Changing a nanobody against an ATP synthase subunit

The target is a bacterial ATP synthase F1 delta/epsilon subunit N-terminal domain-containing protein: MKEFSLTVSSPDGNIFSGKAVFLSLRGADGDLAVLADHAPFVTSVQPCICCFELQDGTEKALRIGGGLLTVAKNNVTLLSSSCTEEKTE

The starting binder is a nanobody: DVQLQASGGGSVQAGGSLRLSCVASQNILRTGANGWYRQVPGSQRERVALILTGGTYYAGSVEGRFTISRDNAKNSIYLQMNNLKPEDSAVYYCRALGGSLYWGQGTQVTVSS

The predicted pose of the binder on its target:
Amino acid sequence: MKEFSLTVSSPDGNIFSGKAVFLSLRGADGDLAVLADHAPFVTSVQPCICCFELQDGTEKALRIGGGLLTVAKNNVTLLSSSCTEEKTE
Amino acid sequence: DVQLQASGGGSVQAGGSLRLSCVASQNILRTGANGWYRQVPGSQRERVALILTGGTYYAGSVEGRFTISRDNAKNSIYLQMNNLKPEDSAVYYCRALGGSLYWGQGTQVTVSS
């Protein structure tokens, strides 16, 4: 699958920086997903569980606070007030 | 207490169809990133299909053959699986993902050639 760059940061530092193939979270107007080559957009995010997938099939889940998601031509940045690892199992 | 109950698995010959159902004990499937995952022994669970308010998303290996749907009145999501192939054999799990993450019990799908 085609990859996009993903950066997840909180006030305390960088939580993740790497390549992903899928991301889902709750935006201002509802739940959404991002794949590679998604059209550019910016949305505020609501507190939720954010899930993303790596090329090797690994899924990661983060419980996030509110924040901002920026998507611009295969560069995806999530800034969140808080991030805590969540089990996917 | 939230529970997800998956059903509809079984054995079928290649080319056949099955319909999986997942019923939630509470109204938790209207929002969030809900859907179906599958797992074969020794592998990670893989995303099969998701239904969100923003649309539906399918794994490439099932696109055009599988259809996810939701019935909010019944607190249920469904997976219609058509043109099944032996590589679709797996335990299928429903998952609800909103304010919390919940997994249903798996239902076995076996496709013989």

The site spans the target's strands and nearby loops, mixing hydrophobic residues (Phe22, Leu32, Leu35, Ile49, Cys51) with charged ones (Asp31, Glu53, Glu59, Arg63). The binder meets it with its three variable loops, CDR1 to CDR3, and part of its framework. Numbering is sequential along each chain, without an antibody scheme.

None of these binders has been made or tested, and every structure and binding effect is a prediction. Each trial changes the running best, initially the starting binder. Residues belong to the binder unless identified as the target's.

1. In CDR3, Leu97 rests on target Ile49 and Cys51, the Gly99 backbone hydrogen-bonds to target Arg63, and Leu101 touches target Thr88. What happens with isoleucine in place of Leu97, aspartate in place of Gly99 and methionine in place of Leu101? Predicted affinity is higher, and all three changes carry forward. Ile97 and Asp99 keep the old contacts, while Met101 reaches target Ile49, Ala61 and Glu86. Better packing and a negative charge near target Arg63 may both help, though neither is tested alone.

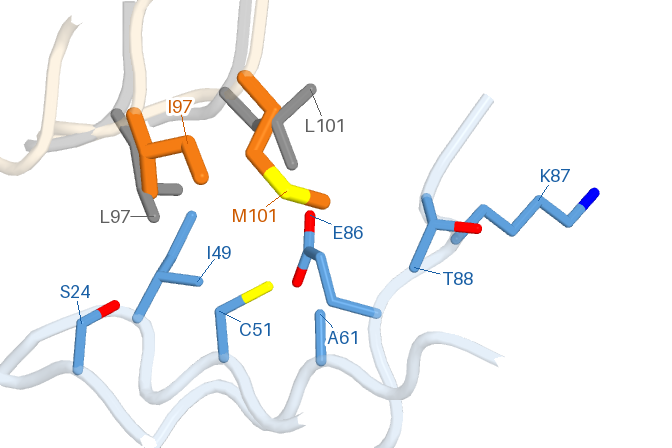
Ile97 and Met101 near target Ile49, Cys51 and Ala61, with old side chains gray, new ones orange and target residues blue. The close-ups each come from a single predicted structure, whose polar contacts are dashed; the text goes by what most predictions agree on, which may be fewer bonds.

2. In CDR2, Leu52 lies against target Asp31 and Leu32, Gly54 bonds backbone to backbone with target Asp31, and Tyr57 covers target Phe22 and Leu35. What follows from glycine in place of Leu52, glutamate in place of Gly54 and histidine in place of Tyr57? The modelled interaction gets weaker. The binder shifts, taking Glu54 to target His38 and Ala39, and His57 to target Met1, Lys2, Leu35 and Ala36. Gly52 makes little contact, so losing the leucine may have loosened the loop's hold.

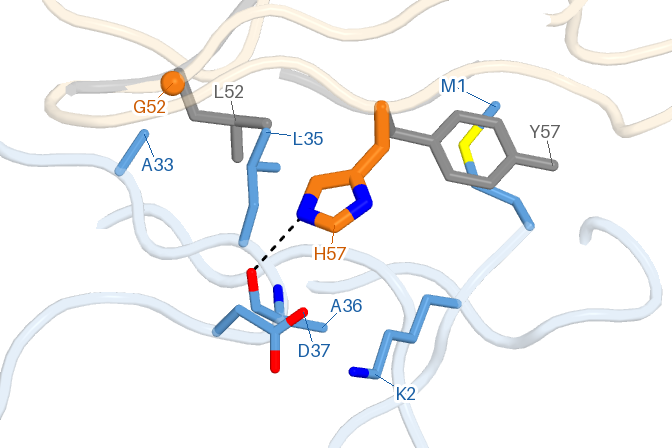
His57 and Gly52 near target Met1, Leu35 and Ala36, with the two binders superimposed.

3. Tyr57 sits on target Phe22 and Leu35, and Met101 on target Ile49, Ala61 and Glu86. How does the binder fare with methionine in place of Tyr57 and phenylalanine in place of Met101? It is much less likely to bind, by the model. Both new residues touch more of the target, although Gly54 loses its backbone bond and framework Gln44 leaves target Gly57. The contacts do not explain so large a drop.

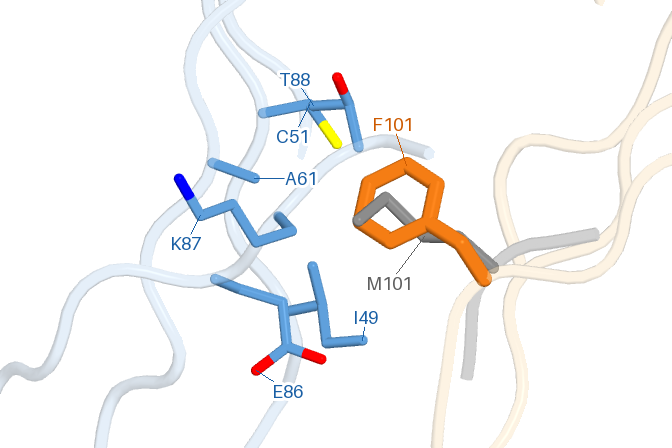
Phe101 among target Ile49, Cys51, Ala61 and Thr88.

4. Thr31 in CDR1 hydrogen-bonds to target Arg26, Leu52 contacts target Asp31 and Leu32, and Ile97 contacts target Ile49 and Cys51. What comes of arginine in place of Thr31 and tryptophan in place of both Leu52 and Ile97? These changes are predicted to impair binding severely. No reliable binding arrangement emerges. The large rings may crowd the interface, and Arg31 could repel target Arg26.

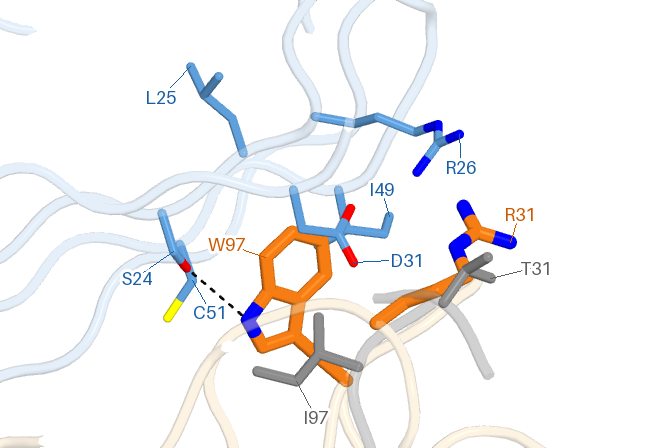
Trp97 and Arg31 with target Arg26, Ile49 and Cys51.

5. Ala33 in CDR1 grazes target Ser24, while Met101 meets target Ile49, Ala61 and Glu86. What is the effect of glutamate in place of Ala33 and leucine in place of Met101? Predicted affinity is about the same, so the running best stays. Glu33 hydrogen-bonds to target Ser24, and Leu101 lies on target Ile49 and Thr88, but Thr31 and Gly32 lose their hydrogen bonds. Gains and losses may cancel.

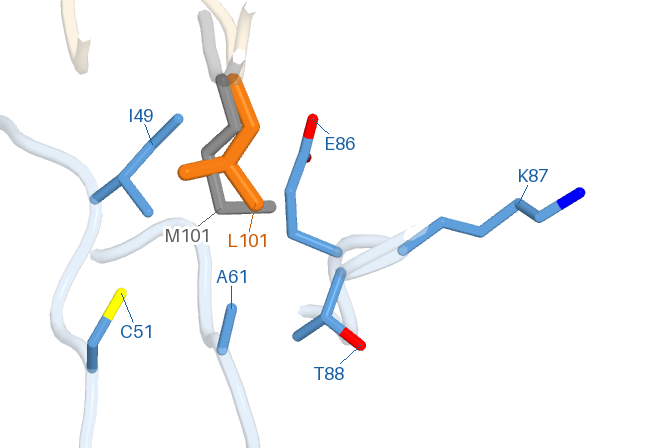
Leu101 near target Ile49, Ala61 and Thr88.

6. Leu52 presses on target Asp31 and Leu32, and the Asp99 backbone bonds to target Arg63. What happens with phenylalanine in place of Leu52 and arginine in place of Asp99? The modelled interaction gets much weaker. Phe52 adds contact with target Ala33 and Arg99 keeps the backbone bond, but Thr31 and Thr53 lose hydrogen bonds. A positive charge near target Arg63 is a plausible cost, as is extra bulk at 52.

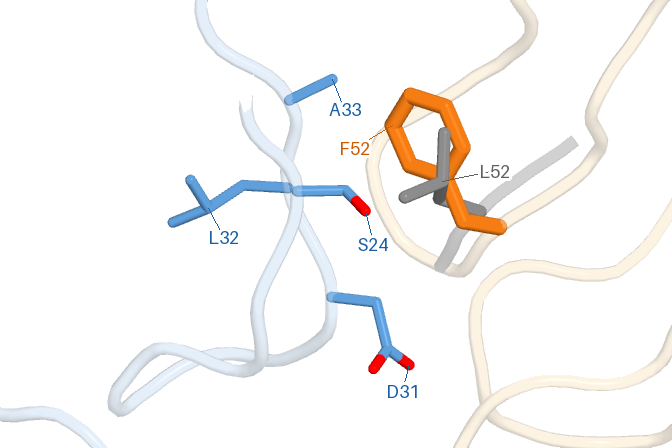
Phe52 beside target Asp31, Leu32 and Ala33.

7. Arg95 in CDR3 forms a salt bridge with target Glu59 and bonds to the backbone of target Thr88, while the Asp99 backbone bonds to target Arg63. What do isoleucine in place of Arg95 and asparagine in place of Asp99 do? Predicted affinity is far lower, and the binder cannot be placed with confidence. Both changes remove a charge that complements the target. Isoleucine can form no salt bridge, which may be the greater loss.

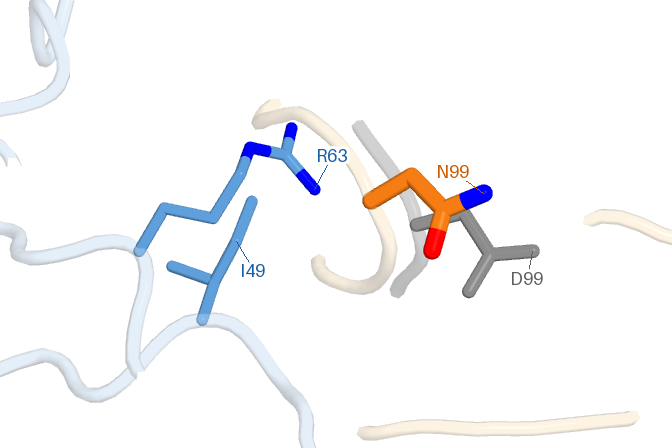
Asn99 with target Ile49 and Arg63, with the designs superimposed.

8. Thr31 bonds to target Arg26, Tyr57 lies on target Phe22 and Leu35, and Gly98 in CDR3 skims target Ile49. What results from tyrosine in place of both Thr31 and Gly98, and tryptophan in place of Tyr57? The binder is less likely to bind, by the model. Trp57 keeps the same partners and neither new tyrosine makes much contact, while Ile97 and Met101 lose some packing. The added bulk seems to disturb the fit without finding new surface.

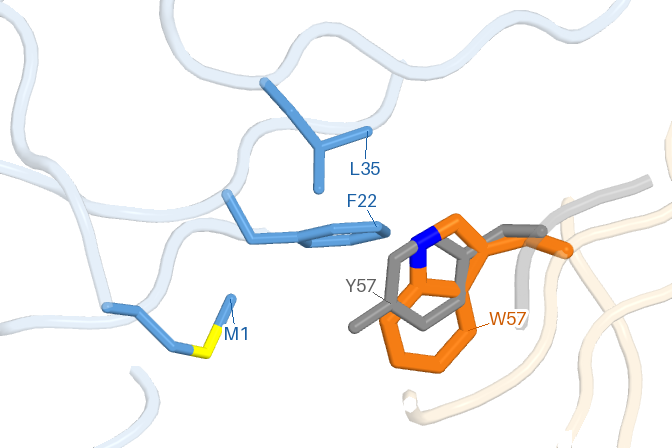
Trp57 near target Met1, Phe22 and Leu35.

9. The Gly32 backbone in CDR1 bonds to target Asp31, Ala33 brushes target Ser24, and Arg95 pairs with target Glu59. What follows from aspartate in place of Gly32, glycine in place of Ala33 and phenylalanine in place of Arg95? The combination is predicted to impair binding greatly. Its position on the target becomes uncertain. Phenylalanine cannot replace the salt bridge, and Asp32 may also repel target Asp31.

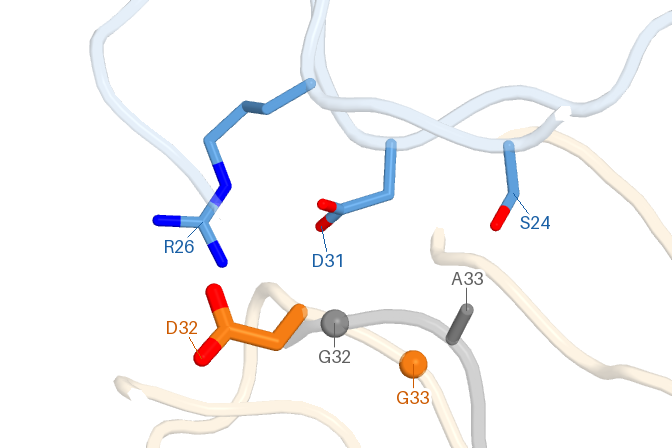
Asp32 and Gly33 with target Ser24, Arg26 and Asp31, with the designs superimposed.

10. In CDR1, Thr31 hydrogen-bonds to target Arg26, and Asn34 has no consistent target contact. How do serine in place of Thr31 and threonine in place of Asn34 compare? The modelled interaction is essentially unchanged, and neither change is kept. Ser31 only brushes target Arg26 and Asp31, and Thr34 finds no steady partner. The Thr31 bond appears dispensable.

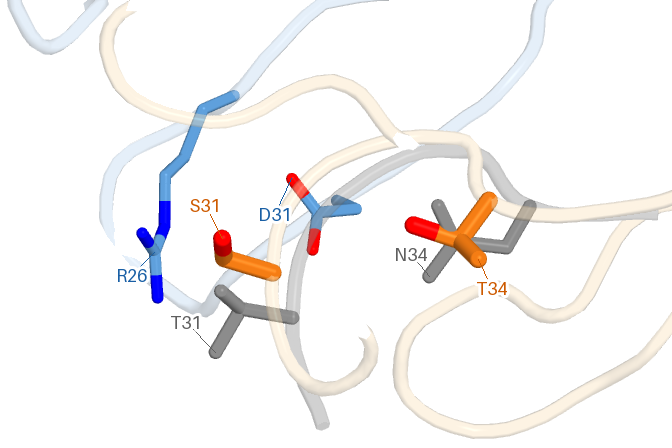
Ser31 and Thr34 with target Arg26 and Asp31.

11. Leu50 in CDR2 and Tyr57 both lean on target Phe22, and Arg95 bridges to target Glu59. What happens with tyrosine in place of Leu50, lysine in place of Tyr57 and histidine in place of Arg95? Predicted affinity is much lower. The model finds no convincing placement. Histidine, shorter and mostly uncharged, is probably a poor substitute for arginine, and the other changes may upset packing on target Phe22.

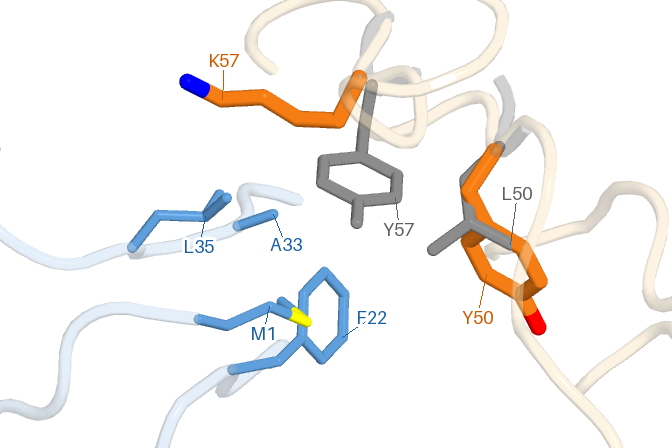
Lys57 and Tyr50 near target Phe22 and Leu35, with the designs superimposed.

12. In CDR3, Arg95 pairs with target Glu59, Gly98 lightly touches target Ile49, and Ser100 grazes target Ile49 and Arg63. What comes of tyrosine in place of Arg95, phenylalanine in place of Gly98 and lysine in place of Ser100? By the model, the binder is far less likely to bind. No dependable complex emerges. Losing the arginine's charge is again the likely cause, though Lys100 could also repel target Arg63.

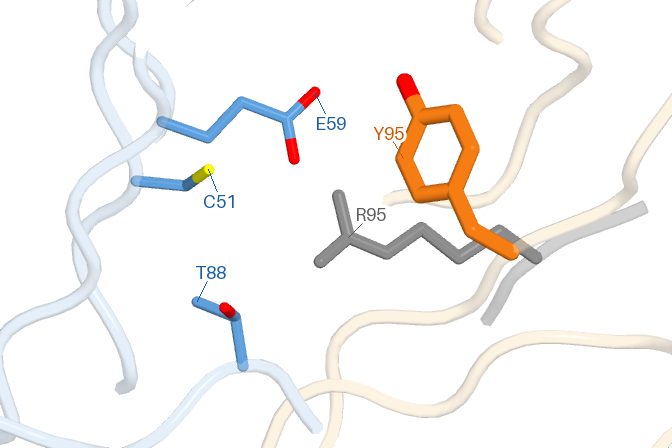
Tyr95 with target Cys51, Glu59 and Thr88.

13. Gly32 in CDR1 and Thr53 in CDR2 both hydrogen-bond to target Asp31. What is the effect of glutamine in place of Gly32 and phenylalanine in place of Thr53? The modelled interaction gets weaker. Both new residues make only glancing contact, although the Ala33 backbone picks up a bond to target Asp31. Phenylalanine has no hydroxyl and seems to gain little packing in return.

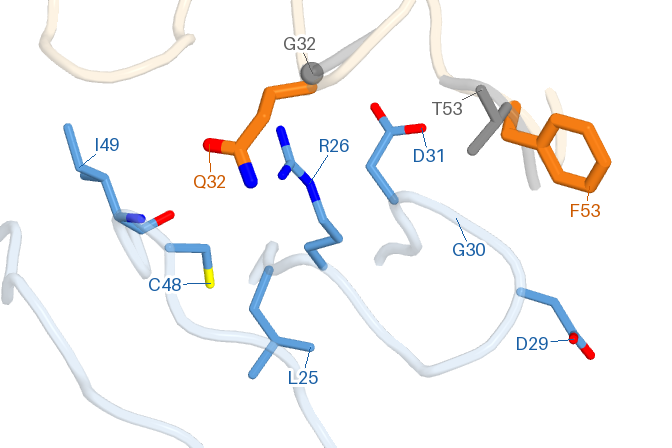
Gln32 and Phe53 near target Arg26, Asp29 and Asp31.

14. Ala33 just reaches target Ser24, and Ser100 just reaches target Ile49 and Arg63. What results from isoleucine in place of Ala33 and asparagine in place of Ser100? The pair is predicted to improve binding and joins the running best. Ile33 packs against target Ser24, Leu25 and Asp31, and Asn100 hydrogen-bonds to target Arg63. Firmer contact at these two loose spots may outweigh the hydrogen bonds lost by Thr31, Thr53 and Gly54, though the credit cannot be divided.

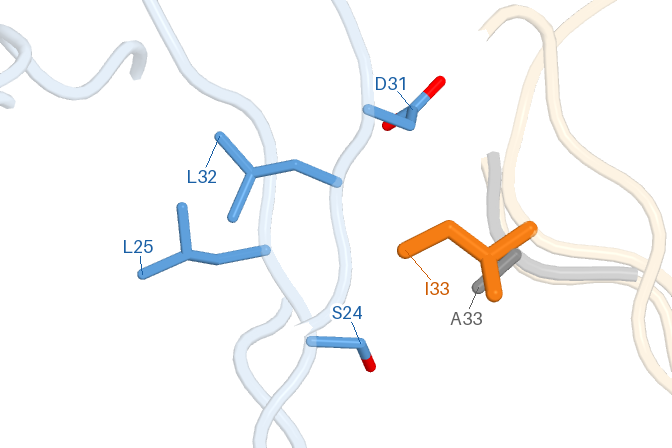
Ile33 beside target Ser24, Leu25 and Asp31.

15. The Gly32 backbone bonds to target Asp31, Tyr57 now rests on target Ala33 and Leu35, and Ile97 on target Ile49. How does the binder fare with leucine in place of Gly32, isoleucine in place of Tyr57 and valine in place of Ile97? Predicted affinity holds roughly level, leaving the running best as it is. Val97 still meets target Ile49, while Leu32 and Ile57 make slight contact and Asn100 loses its bond. New contacts from Leu52 and Thr53 may compensate.

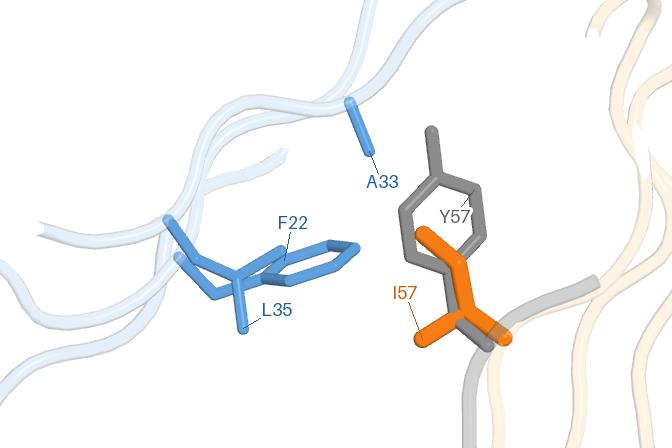
Ile57 near target Phe22, Ala33 and Leu35.

16. Gly32 bonds through its backbone to target Asp31, and Arg95 forms its salt bridge with target Glu59. What do alanine in place of Gly32 and tyrosine in place of Arg95 do? The modelled interaction gets far weaker, with no trustworthy placement. Since a design with the larger leucine at 32 held level, the lost salt bridge is the likelier cause.

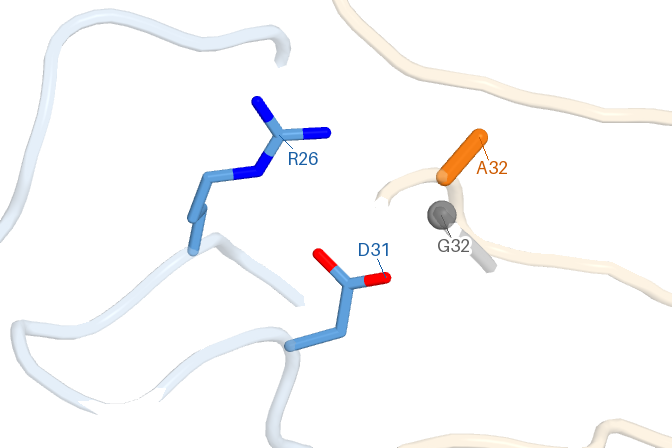
Ala32 with target Arg26 and Asp31.

17. Gly54 skims target Asp31, Ile97 sits on target Ile49, and Gly98 grazes target Arg26 and Ile49. What happens with phenylalanine in place of Gly54, tyrosine in place of Ile97 and aspartate in place of Gly98? Predicted affinity is much lower. Yet Phe54 packs against target Asp29, Gly30 and Leu32, Tyr97 bonds to the backbone of target Ile49, and Asp98 forms a salt bridge with target Arg26. These contacts leave the drop unexplained, though the design with tryptophan at 97 also fared badly.

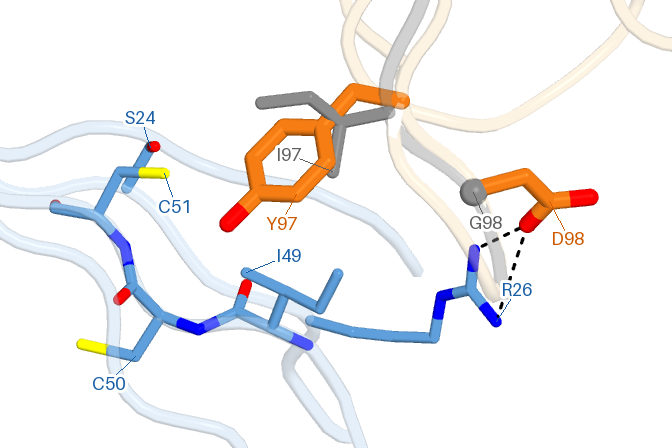
Tyr97 and Asp98 near target Arg26, Ile49 and Cys51.

18. The Gly32 backbone bonds to target Asp31, Ile33 covers target Ser24, Leu25 and Asp31, and Gly54 brushes target Asp31. What follows from alanine in place of Gly32, phenylalanine in place of Ile33 and tyrosine in place of Gly54? The binder is about as likely to bind, by the model, and the running best stands. Phe33 covers the same patch as isoleucine, while Ala32 and Tyr54 hardly engage. The tolerance of Ala32 here further implicates the loss of Arg95 in trial 16.

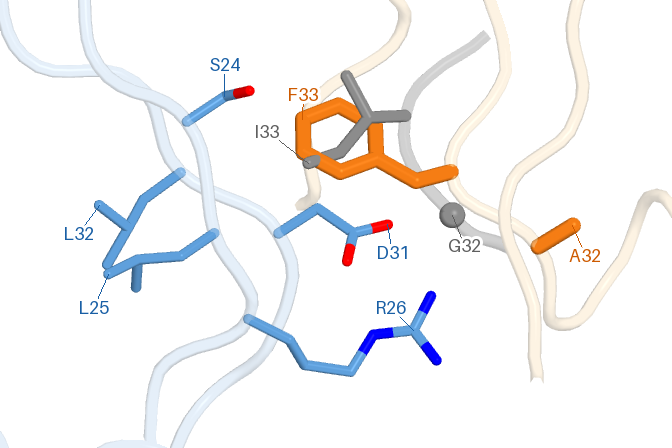
Phe33 and Ala32 near target Ser24, Leu25 and Asp31.

The best design overall combines the changes of trials 1 and 14: DVQLQASGGGSVQAGGSLRLSCVASQNILRTGINGWYRQVPGSQRERVALILTGGTYYAGSVEGRFTISRDNAKNSIYLQMNNLKPEDSAVYYCRAIGDNMYWGQGTQVTVSS

It carries Ile33, Ile97, Asp99, Asn100 and Met101. Its modelled interface is confident, and its predicted affinity is far higher than that of the starting binder.

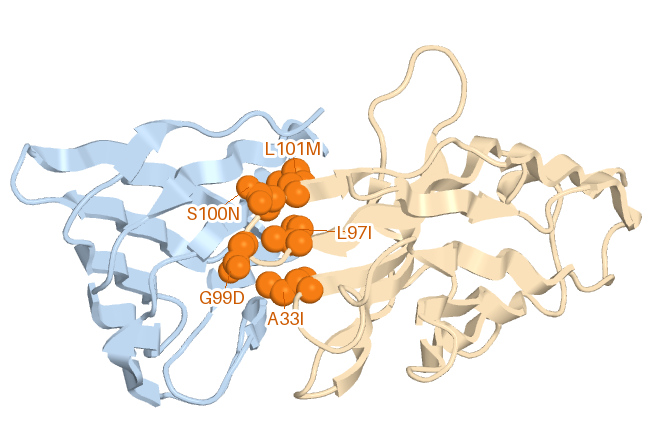
The final complex, with the target pale blue, the binder pale orange and side chains that differ from the start as orange spheres.

The predictions most clearly favor arginine at binder position 95, opposite target Glu59: every design that replaced it lost a reliable placement. They also favor hydrophobic side chains at 33, against target Ser24 and Leu25, and aliphatic ones at 97 and 101, against target Ile49. Near target Arg63, aspartate at 99 and asparagine at 100 suit the site. Leu50 on target Phe22, Leu52 on target Leu32 and Tyr57 on target Leu35 complete the hydrophobic contact, although isoleucine at 57 is tolerated. In the framework, Arg47 pairs with target Glu53 and Trp103 bonds to the backbone of target Thr88, but neither was varied.

The predictions argue against large rings at 52 or 97, glycine at 52, and positive charges near target Arg26 or Arg63. Because every trial combined changes, these preferences are inferences, and extra contacts alone are no assurance of higher predicted affinity.